# Side-chain swaps in a nanobody against a Flavobacterium DinB family protein

The target is a DinB family protein from Flavobacterium.

Target sequence: MKEIDELINQLEANIEFENLTDLTISKVAVGWHIDHSLKVLNGVIAVLKNSNPEEYKKKFNLMKELIFLLGFIPRGKAKAPKAVRSFEIITKEDLLSQVATAKKSSTEIQNLNSKSFFKHPHFNDLNLKETLYFLKLHTKHHLKIIDDIKKGSK

Starting nanobody, numbered sequentially along the chain: QLQLVETGGGLVKPGGSLRLSCVVSGFLYFDFRLAWVRQAPGKELEWVSSISDFGFFIYYEDSVKGRFTISTDNAKNTLYLQMSSLKPEDTAVYYCARSYDGRTGYDYWGQGTQVTVSS

Predicted starting complex, target first:
Amino acid sequence: MKEIDELINQLEANIEFENLTDLTISKVAVGWHIDHSLKVLNGVIAVLKNSNPEEYKKKFNLMKELIFLLGFIPRGKAKAPKAVRSFEIITKEDLLSQVATAKKSSTEIQNLNSKSFFKHPHFNDLNLKETLYFLKLHTKHHLKIIDDIKKGSK
Amino acid sequence: QLQLVETGGGLVKPGGSLRLSCVVSGFLYFDFRLAWVRQAPGKELEWVSSISDFGFFIYYEDSVKGRFTISTDNAKNTLYLQMSSLKPEDTAVYYCARSYDGRTGYDYWGQGTQVTVSS
Repeated sequence: MKEIDELINQLEANIEFENLTDLTISKVAVGWHIDHSLKVLNGVIAVLKNSNPEEYKKKFNLMKELIFLLGFIPRGKAKAPKAVRSFEIITKEDLLSQVATAKKSSTEIQNLNSKSFFKHPHFNDLNLKETLYFLKLHTKHHLKIIDDIKKGSK
Repeated sequence: QLQLVETGGGLVKPGGSLRLSCVVSGFLYFDFRLAWVRQAPGKELEWVSSISDFGFFIYYEDSVKGRFTISTDNAKNTLYLQMSSLKPEDTAVYYCARSYDGRTGYDYWGQGTQVTVSS
């Protein structure tokens, strides 16, 4: 939990760089990585809180085991995108609101059942401990991309 | 290698229904979003609906809200678009596509499936 709080603080500290880009590293700006990380944090914690622990199904998943052993999420490749109409702007106000929600959400996790779970699209059901480890890996992945964008801009 | 294959298009009368499917195969990245994008004859590509952030966020173009439903079945690696109350203006080629943010650009595309709404 303390580690998740530190990651949320790191996301918050990067809000001032939201418009910073480096297309050789990421097709989207720093602000997107912050928004996405916070949405996943808040969305996954909400799912944990609302899950029924009796419905948790432990199932072996090789991809999960390899990624959890590796200790970081590998970056993917992207082709040149075709433009399609855009309809959403990420603002500093929205990011700060999501940070406030994430800080509150992180304090609420301590009382959850160990079999509270998040149904991951590729890893199957993740129990409480596995979900917290996933959130750590996922948030660190985007923070590392943010750091690389910041370095490339210098 | 990521591949997207659409099925389920066809000819349907106004007010009818169709379900489009998109089978996703190949290597999948954690931080991508799936969408339905359509193109009517002689028109630009138009975003229809997307599902993102592990399914937490579902978005619809205003003209399809209440008529179309996007969903996934992760066990089958399949994205769906349930279309109901179809109108002639829904006539288009429908593509399944992947994007990082679901809004600004799509880097992987299926080959499309034709939907025709006509009397």

Every structure and binding outcome described here is computed rather than measured.

## 1. Position 57

With phenylalanine 57 to serine in the binder's CDR2, the modelled complex seems more tightly bound. Phe57 rests against target Lys39, which serine only grazes. Elsewhere, binder Tyr29 gains a hydrogen bond to the backbone of target Pro74, and binder Asp53 meets target His36. Removing the ring may let the loops settle closer. This mutant becomes the baseline.

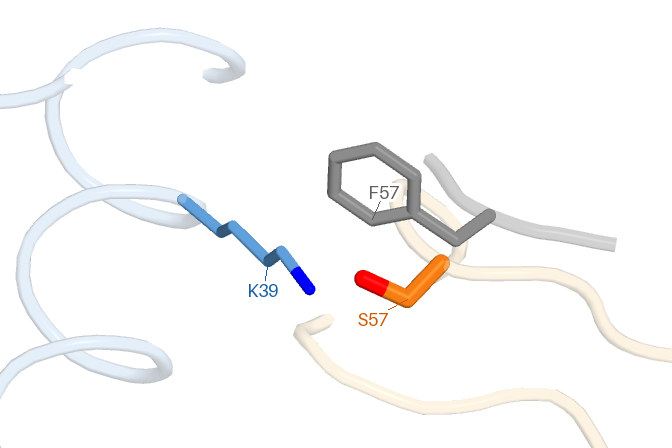
Phenylalanine 57 to serine beside target Lys39, with the old side chain gray, the new one orange and the target blue. Here and below, any dashes link polar atoms that lie close in one sampled model; some don't hold up in repeat predictions, and the text doesn't count them.

## 2. Positions 27 and 105

Swapping phenylalanine 27 to isoleucine (CDR1) and glycine 105 to alanine (CDR3) keeps predicted affinity near baseline. The first swap gives up target Met63, while the second adds a methyl group against target Pro81. Binder Tyr29 also loses contacts. Gains and losses may cancel, and neither swap is kept.

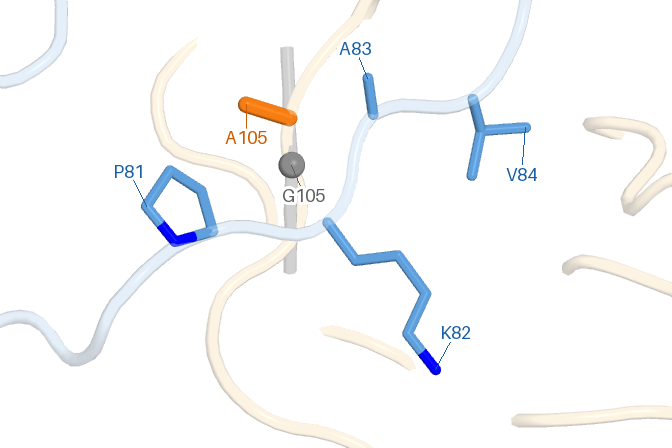
Glycine 105 to alanine beside target Pro81 through Val84.

## 3. Positions 56, 101 and 108

Together, phenylalanine 56 to tyrosine (CDR2), aspartate 101 to glutamate and tyrosine 108 to threonine (both CDR3) appear to impair predicted binding. Binder Tyr56 reaches target Lys39 but leaves the hydrophobic Val47 and Phe118. The longer Glu101 trades a hydrogen bond with target Ser26 for contact with His141 and Ile145, and binder Thr108 loses target Lys79. No single swap can be blamed, and the baseline stands.

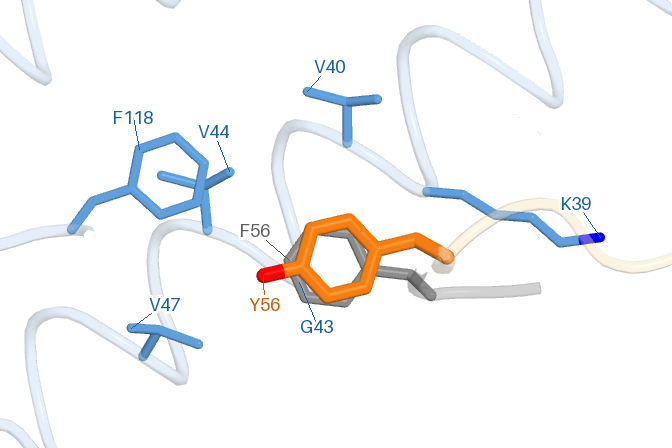
Phenylalanine 56 to tyrosine among target Lys39, Gly43, Val44, Val47 and Phe118.

## 4. Position 29

With tyrosine 29 to serine in CDR1, the modelled complex seems about as tightly bound. Tyr29 lies along target Pro74 through Gly76, hydrogen bonding to that backbone and to His141, whereas serine merely brushes target His122. The ring therefore seems dispensable, perhaps offset by binder Phe30 reaching target Met63. The swap is set aside.

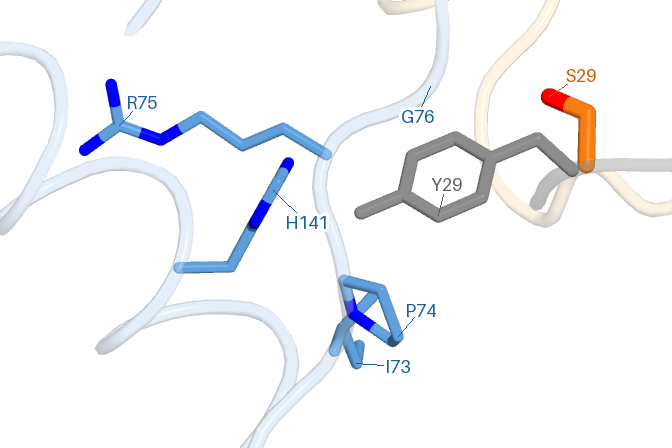
Tyrosine 29 to serine near target Ile73 through Gly76 and His141.

## 5. Positions 29 and 101

Combining tyrosine 29 to serine with aspartate 101 to phenylalanine leaves predicted affinity near baseline. Ser29 again sheds the tyrosine's hydrogen bonds. Binder Phe101 replaces a hydrogen bond to target Ser26 with nonpolar contact at Val28, apparently an even exchange. The baseline is unchanged.

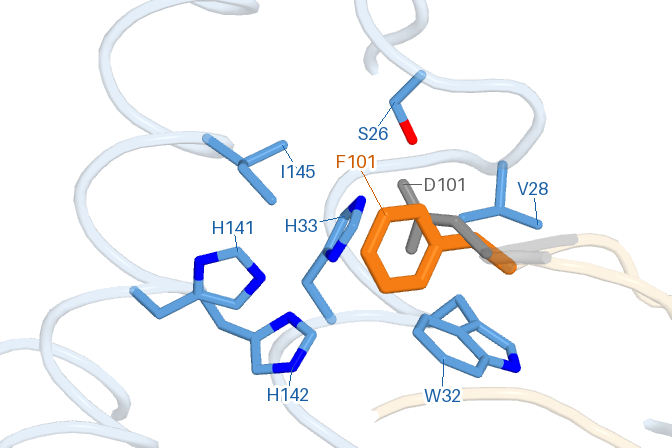
Aspartate 101 to phenylalanine near target Ser26, Val28 and Trp32.

## 6. Positions 53, 103 and 108

Aspartate 53 to glutamine (CDR2), arginine 103 to isoleucine (CDR3) and tyrosine 108 to glutamate appear to have little joint effect on predicted binding. Gln53 removes a negative charge near target Asp35 but forfeits a hydrogen bond to target His36. Binder Ile103 covers target Val28 and Trp32 as arginine does, and binder Glu108 forms a salt bridge with target Lys79. None is carried forward.

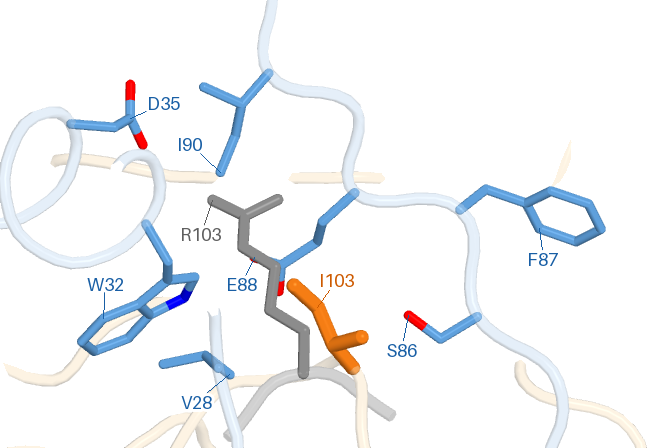
Arginine 103 to isoleucine near target Val28, Trp32 and Glu88.

## 7. Positions 53 and 59

With aspartate 53 to leucine and tyrosine 59 to aspartate, both in CDR2, the complex is predicted to be far more loosely bound. In the baseline, these residues hydrogen bond to target His36 and Lys39 respectively, and Tyr59 leans on target Glu88. The mutant cannot be placed reliably, so repulsion between binder Asp59 and target Glu88 is only a conjecture. Both swaps are dropped.

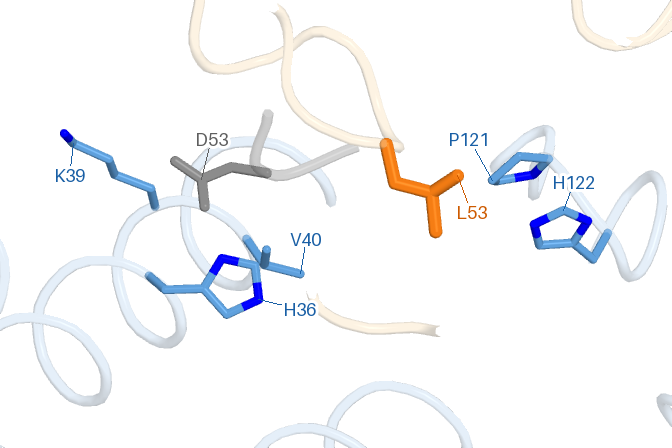
Aspartate 53 to leucine, overlaid on the earlier design's pose, near target His36, Lys39 and His122.

## 8. Positions 30, 104 and 107

Relative to the baseline, swapping phenylalanine 30 to isoleucine (CDR1), threonine 104 to glycine and aspartate 107 to serine (both CDR3) greatly raises predicted affinity. Ile30 keeps target Ile73 and Phe123 while exchanging Ile67 and His120 for His122. Binder Gly104 loses a backbone hydrogen bond to target Val84. Binder Ser107 bonds to the backbone of target Lys79, where aspartate only lies against Lys79 and Pro81. Glycine's flexibility may help CDR3 rearrange, but the contributions are not separated. All three swaps enter the baseline.

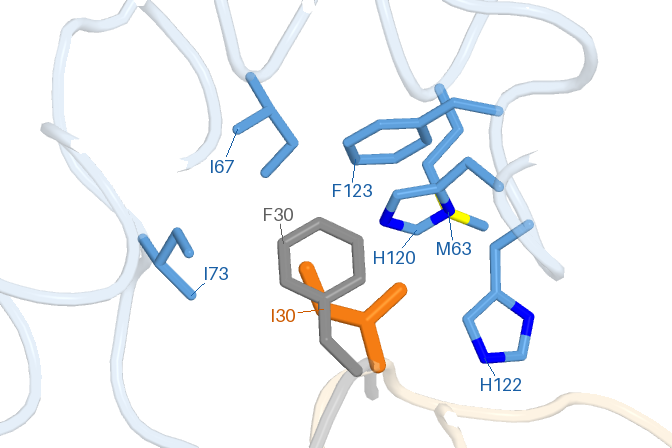
Phenylalanine 30 to isoleucine among target Ile67, Ile73, His120, His122 and Phe123.

## 9. Positions 32 and 108

Phenylalanine 32 to threonine (CDR1) with tyrosine 108 to tryptophan appears to impair predicted binding. Threonine loses the ring's contact with target His122, while neither aromatic residue at binder position 108 steadily engages the target. The lost contact is a plausible but unisolated cause, and neither swap is kept.

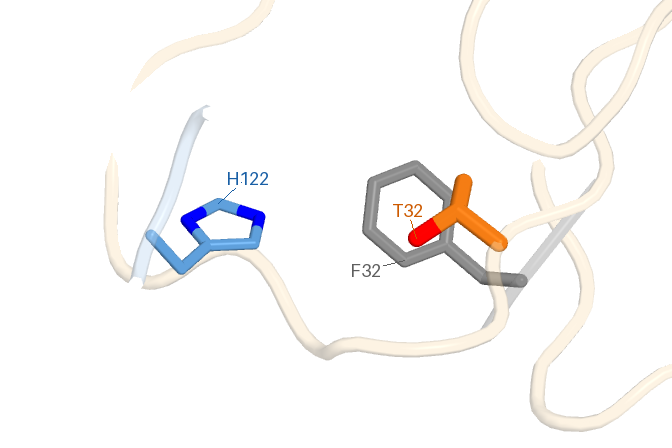
Phenylalanine 32 to threonine beside target His122.

## 10. Positions 103 and 106

With arginine 103 to serine and tyrosine 106 to threonine in CDR3, the modelled complex seems much more loosely bound. In the current baseline, Arg103 has new partners: it hydrogen bonds to the backbone of target Ile25, Lys27 and Gly76 and lies against Ser26, Arg75 and Ile145. Serine retains only the Gly76 bond, probably being too short to bridge both target loops. Binder position 106 makes only glancing contact either way. The baseline stands.

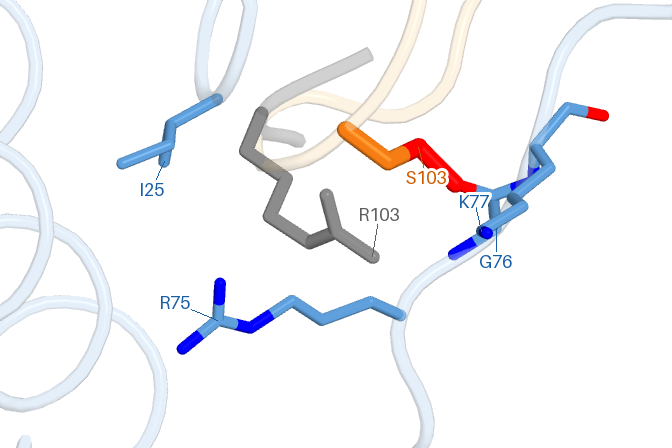
Arginine 103 to serine, with the old binder overlaid on the new pose, near target Ile25, Arg75 and Gly76.

## 11. Positions 29, 53 and 103

Swapping tyrosine 29 to tryptophan, aspartate 53 to proline and arginine 103 to asparagine lowers predicted affinity far below baseline. The first two swaps remove hydrogen bonds to target Pro74 and His122 respectively. Binder Asn103 bonds to target Ser26 and Lys27 but no longer to Ile25 or Gly76. Losses in all three binder loops may add up, and the mutant is discarded.

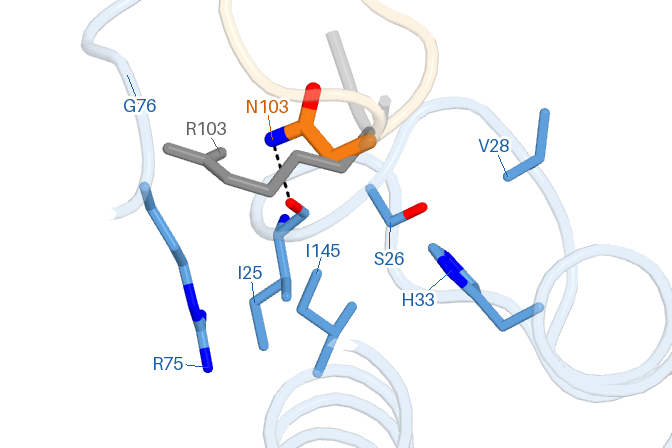
Arginine 103 to asparagine near target Ile25, Ser26, Arg75 and Gly76.

## 12. Position 107

Serine 107 to glutamine appears to weaken predicted binding. Both residues hydrogen bond to the backbone of target Lys79, and the mutant even gains contacts elsewhere, so the contacts do not explain the result. Serine stays.

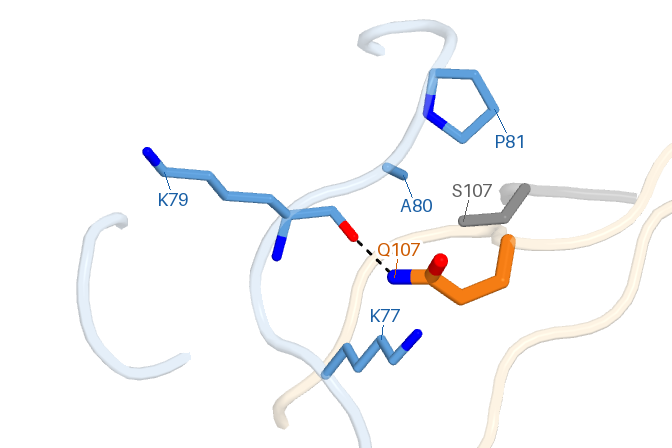
Serine 107 to glutamine near target Lys77, Lys79, Ala80 and Pro81.

## 13. Positions 30 and 102

With isoleucine 30 to leucine and glycine 102 to histidine (CDR3), the modelled complex seems more loosely bound. Leu30 keeps target Phe123 but exchanges Ile73 and His122 for Ile67. Binder Gly102 skims target Val28 and Trp32, whereas histidine presses against target His141 and His142, hydrogen bonding to the former. Added contacts may not repay a changed hydrophobic fit or lost flexibility. Neither swap is retained.

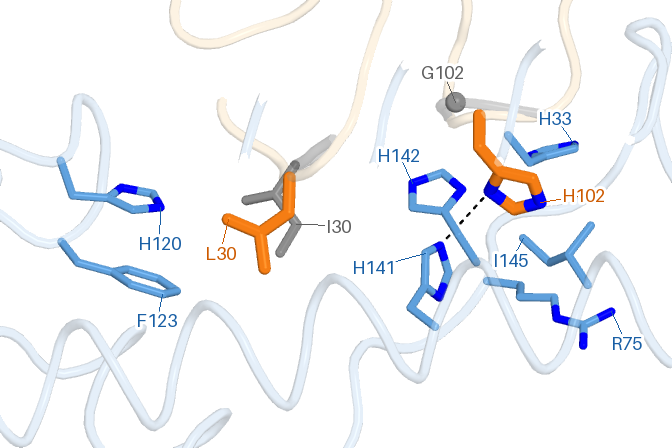
Isoleucine 30 to leucine and glycine 102 to histidine, with target Phe123, His141 and His142.

## 14. Positions 57 and 100

Against the baseline, serine 57 to asparagine with tyrosine 100 to aspartate (CDR3) lowers predicted affinity. Asn57 preserves the hydrogen bond that serine now makes to target His36 and adds contact with Lys39. Binder Asp100 still touches target Gly76. The cost may be indirect, since binder Tyr59 comes away from target Trp32 and Ile90. The baseline is unchanged.

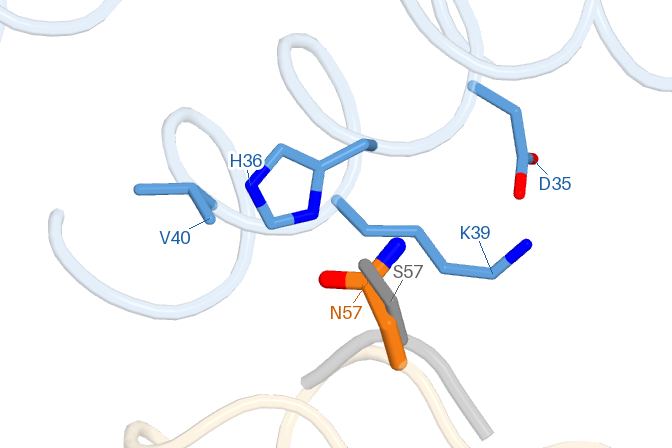
Serine 57 to asparagine near target Asp35, His36, Lys39 and Val40.

## 15. Position 103

Arginine 103 to aspartate appears to impair predicted binding. Reversing the charge beside target Arg75 might look favorable, but the short aspartate loses the hydrogen bonds to target Ile25, Lys27 and Gly76. This single swap suggests that, in the present pose, reach and hydrogen bond donation outweigh charge matching. Arginine stays.

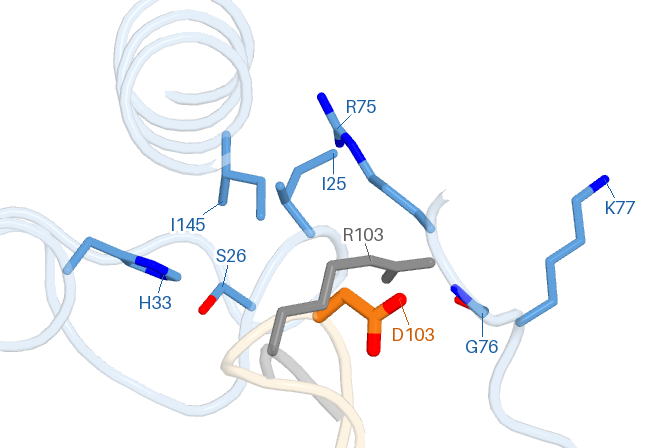
Arginine 103 to aspartate near target Ile25, Ser26, Arg75, Gly76 and Lys77.

## 16. Positions 29 and 56

With tyrosine 29 to serine and phenylalanine 56 to tyrosine, the modelled complex seems more tightly bound. Ser29 gives up target Pro74. Binder Tyr56 leaves target Val44 and Phe118, stays on Lys39, Val40 and Gly43, and adds a hydrogen bond to the Gly43 backbone. That bond may help, given that Ser29 alone is neutral in mutant 4. However, the baseline has since changed, and Tyr56 also occurs in the unfavorable mutant 3, so any benefit may depend on context. Both swaps are kept.

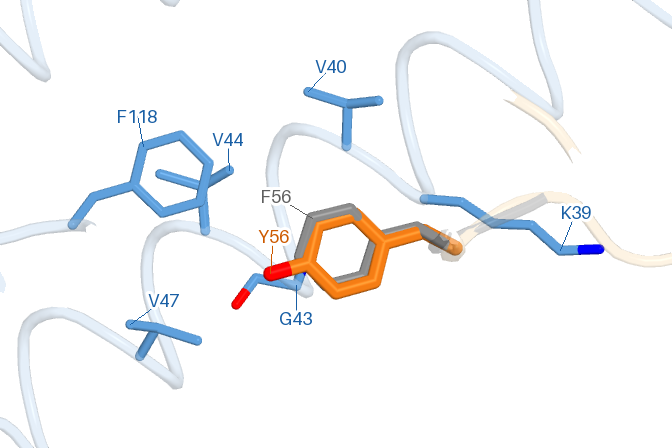
Phenylalanine 56 to tyrosine among target Lys39, Val40, Gly43, Val44 and Phe118.

## Final design and target preferences

Mutant 16 is the best design overall and is predicted to bind far better than the starting nanobody. It carries Ser29, Ile30, Tyr56, Ser57, Gly104 and Ser107.

Final sequence: QLQLVETGGGLVKPGGSLRLSCVVSGFLSIDFRLAWVRQAPGKELEWVSSISDFGYSIYYEDSVKGRFTISTDNAKNTLYLQMSSLKPEDTAVYYCARSYDGRGGYSYWGQGTQVTVSS

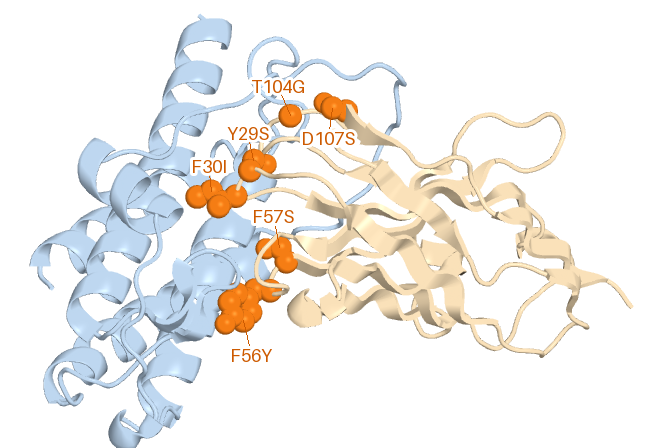
The final complex, with the target pale blue, the binder pale orange and side chains that differ from the start as orange spheres.

In CDR1, the predictions favor a branched hydrophobic Ile30 against target Ile73 and Phe123, and an aromatic Phe32 on target His122. Binder Asp31, never varied, hydrogen bonds to target His36, His138 and His142. Binder position 29 needs no ring.

In CDR2, they favor an aromatic residue at 56 against the target helix around Gly43, and a small polar Ser57 by target His36. Binder Asp53 and Tyr59 supply hydrogen bonds to target His122 and Asp35 respectively.

In CDR3, they favor bonds to the target's loop backbone, with the long Arg103 bridging target Ile25 and Gly76, a flexible Gly104 next to it, and the short Ser107 at target Lys79. The binder's unvaried framework residues Val37, Leu45 and Trp109 surround target Val84.

The predictions disfavor shortening binder Arg103 in this pose or lengthening Ser107 to glutamine. Less certainly, because these swaps come in combinations, they also disfavor removing the binder's rings at 32, 59 or 100, enlarging Gly102, and placing leucine or proline at 53.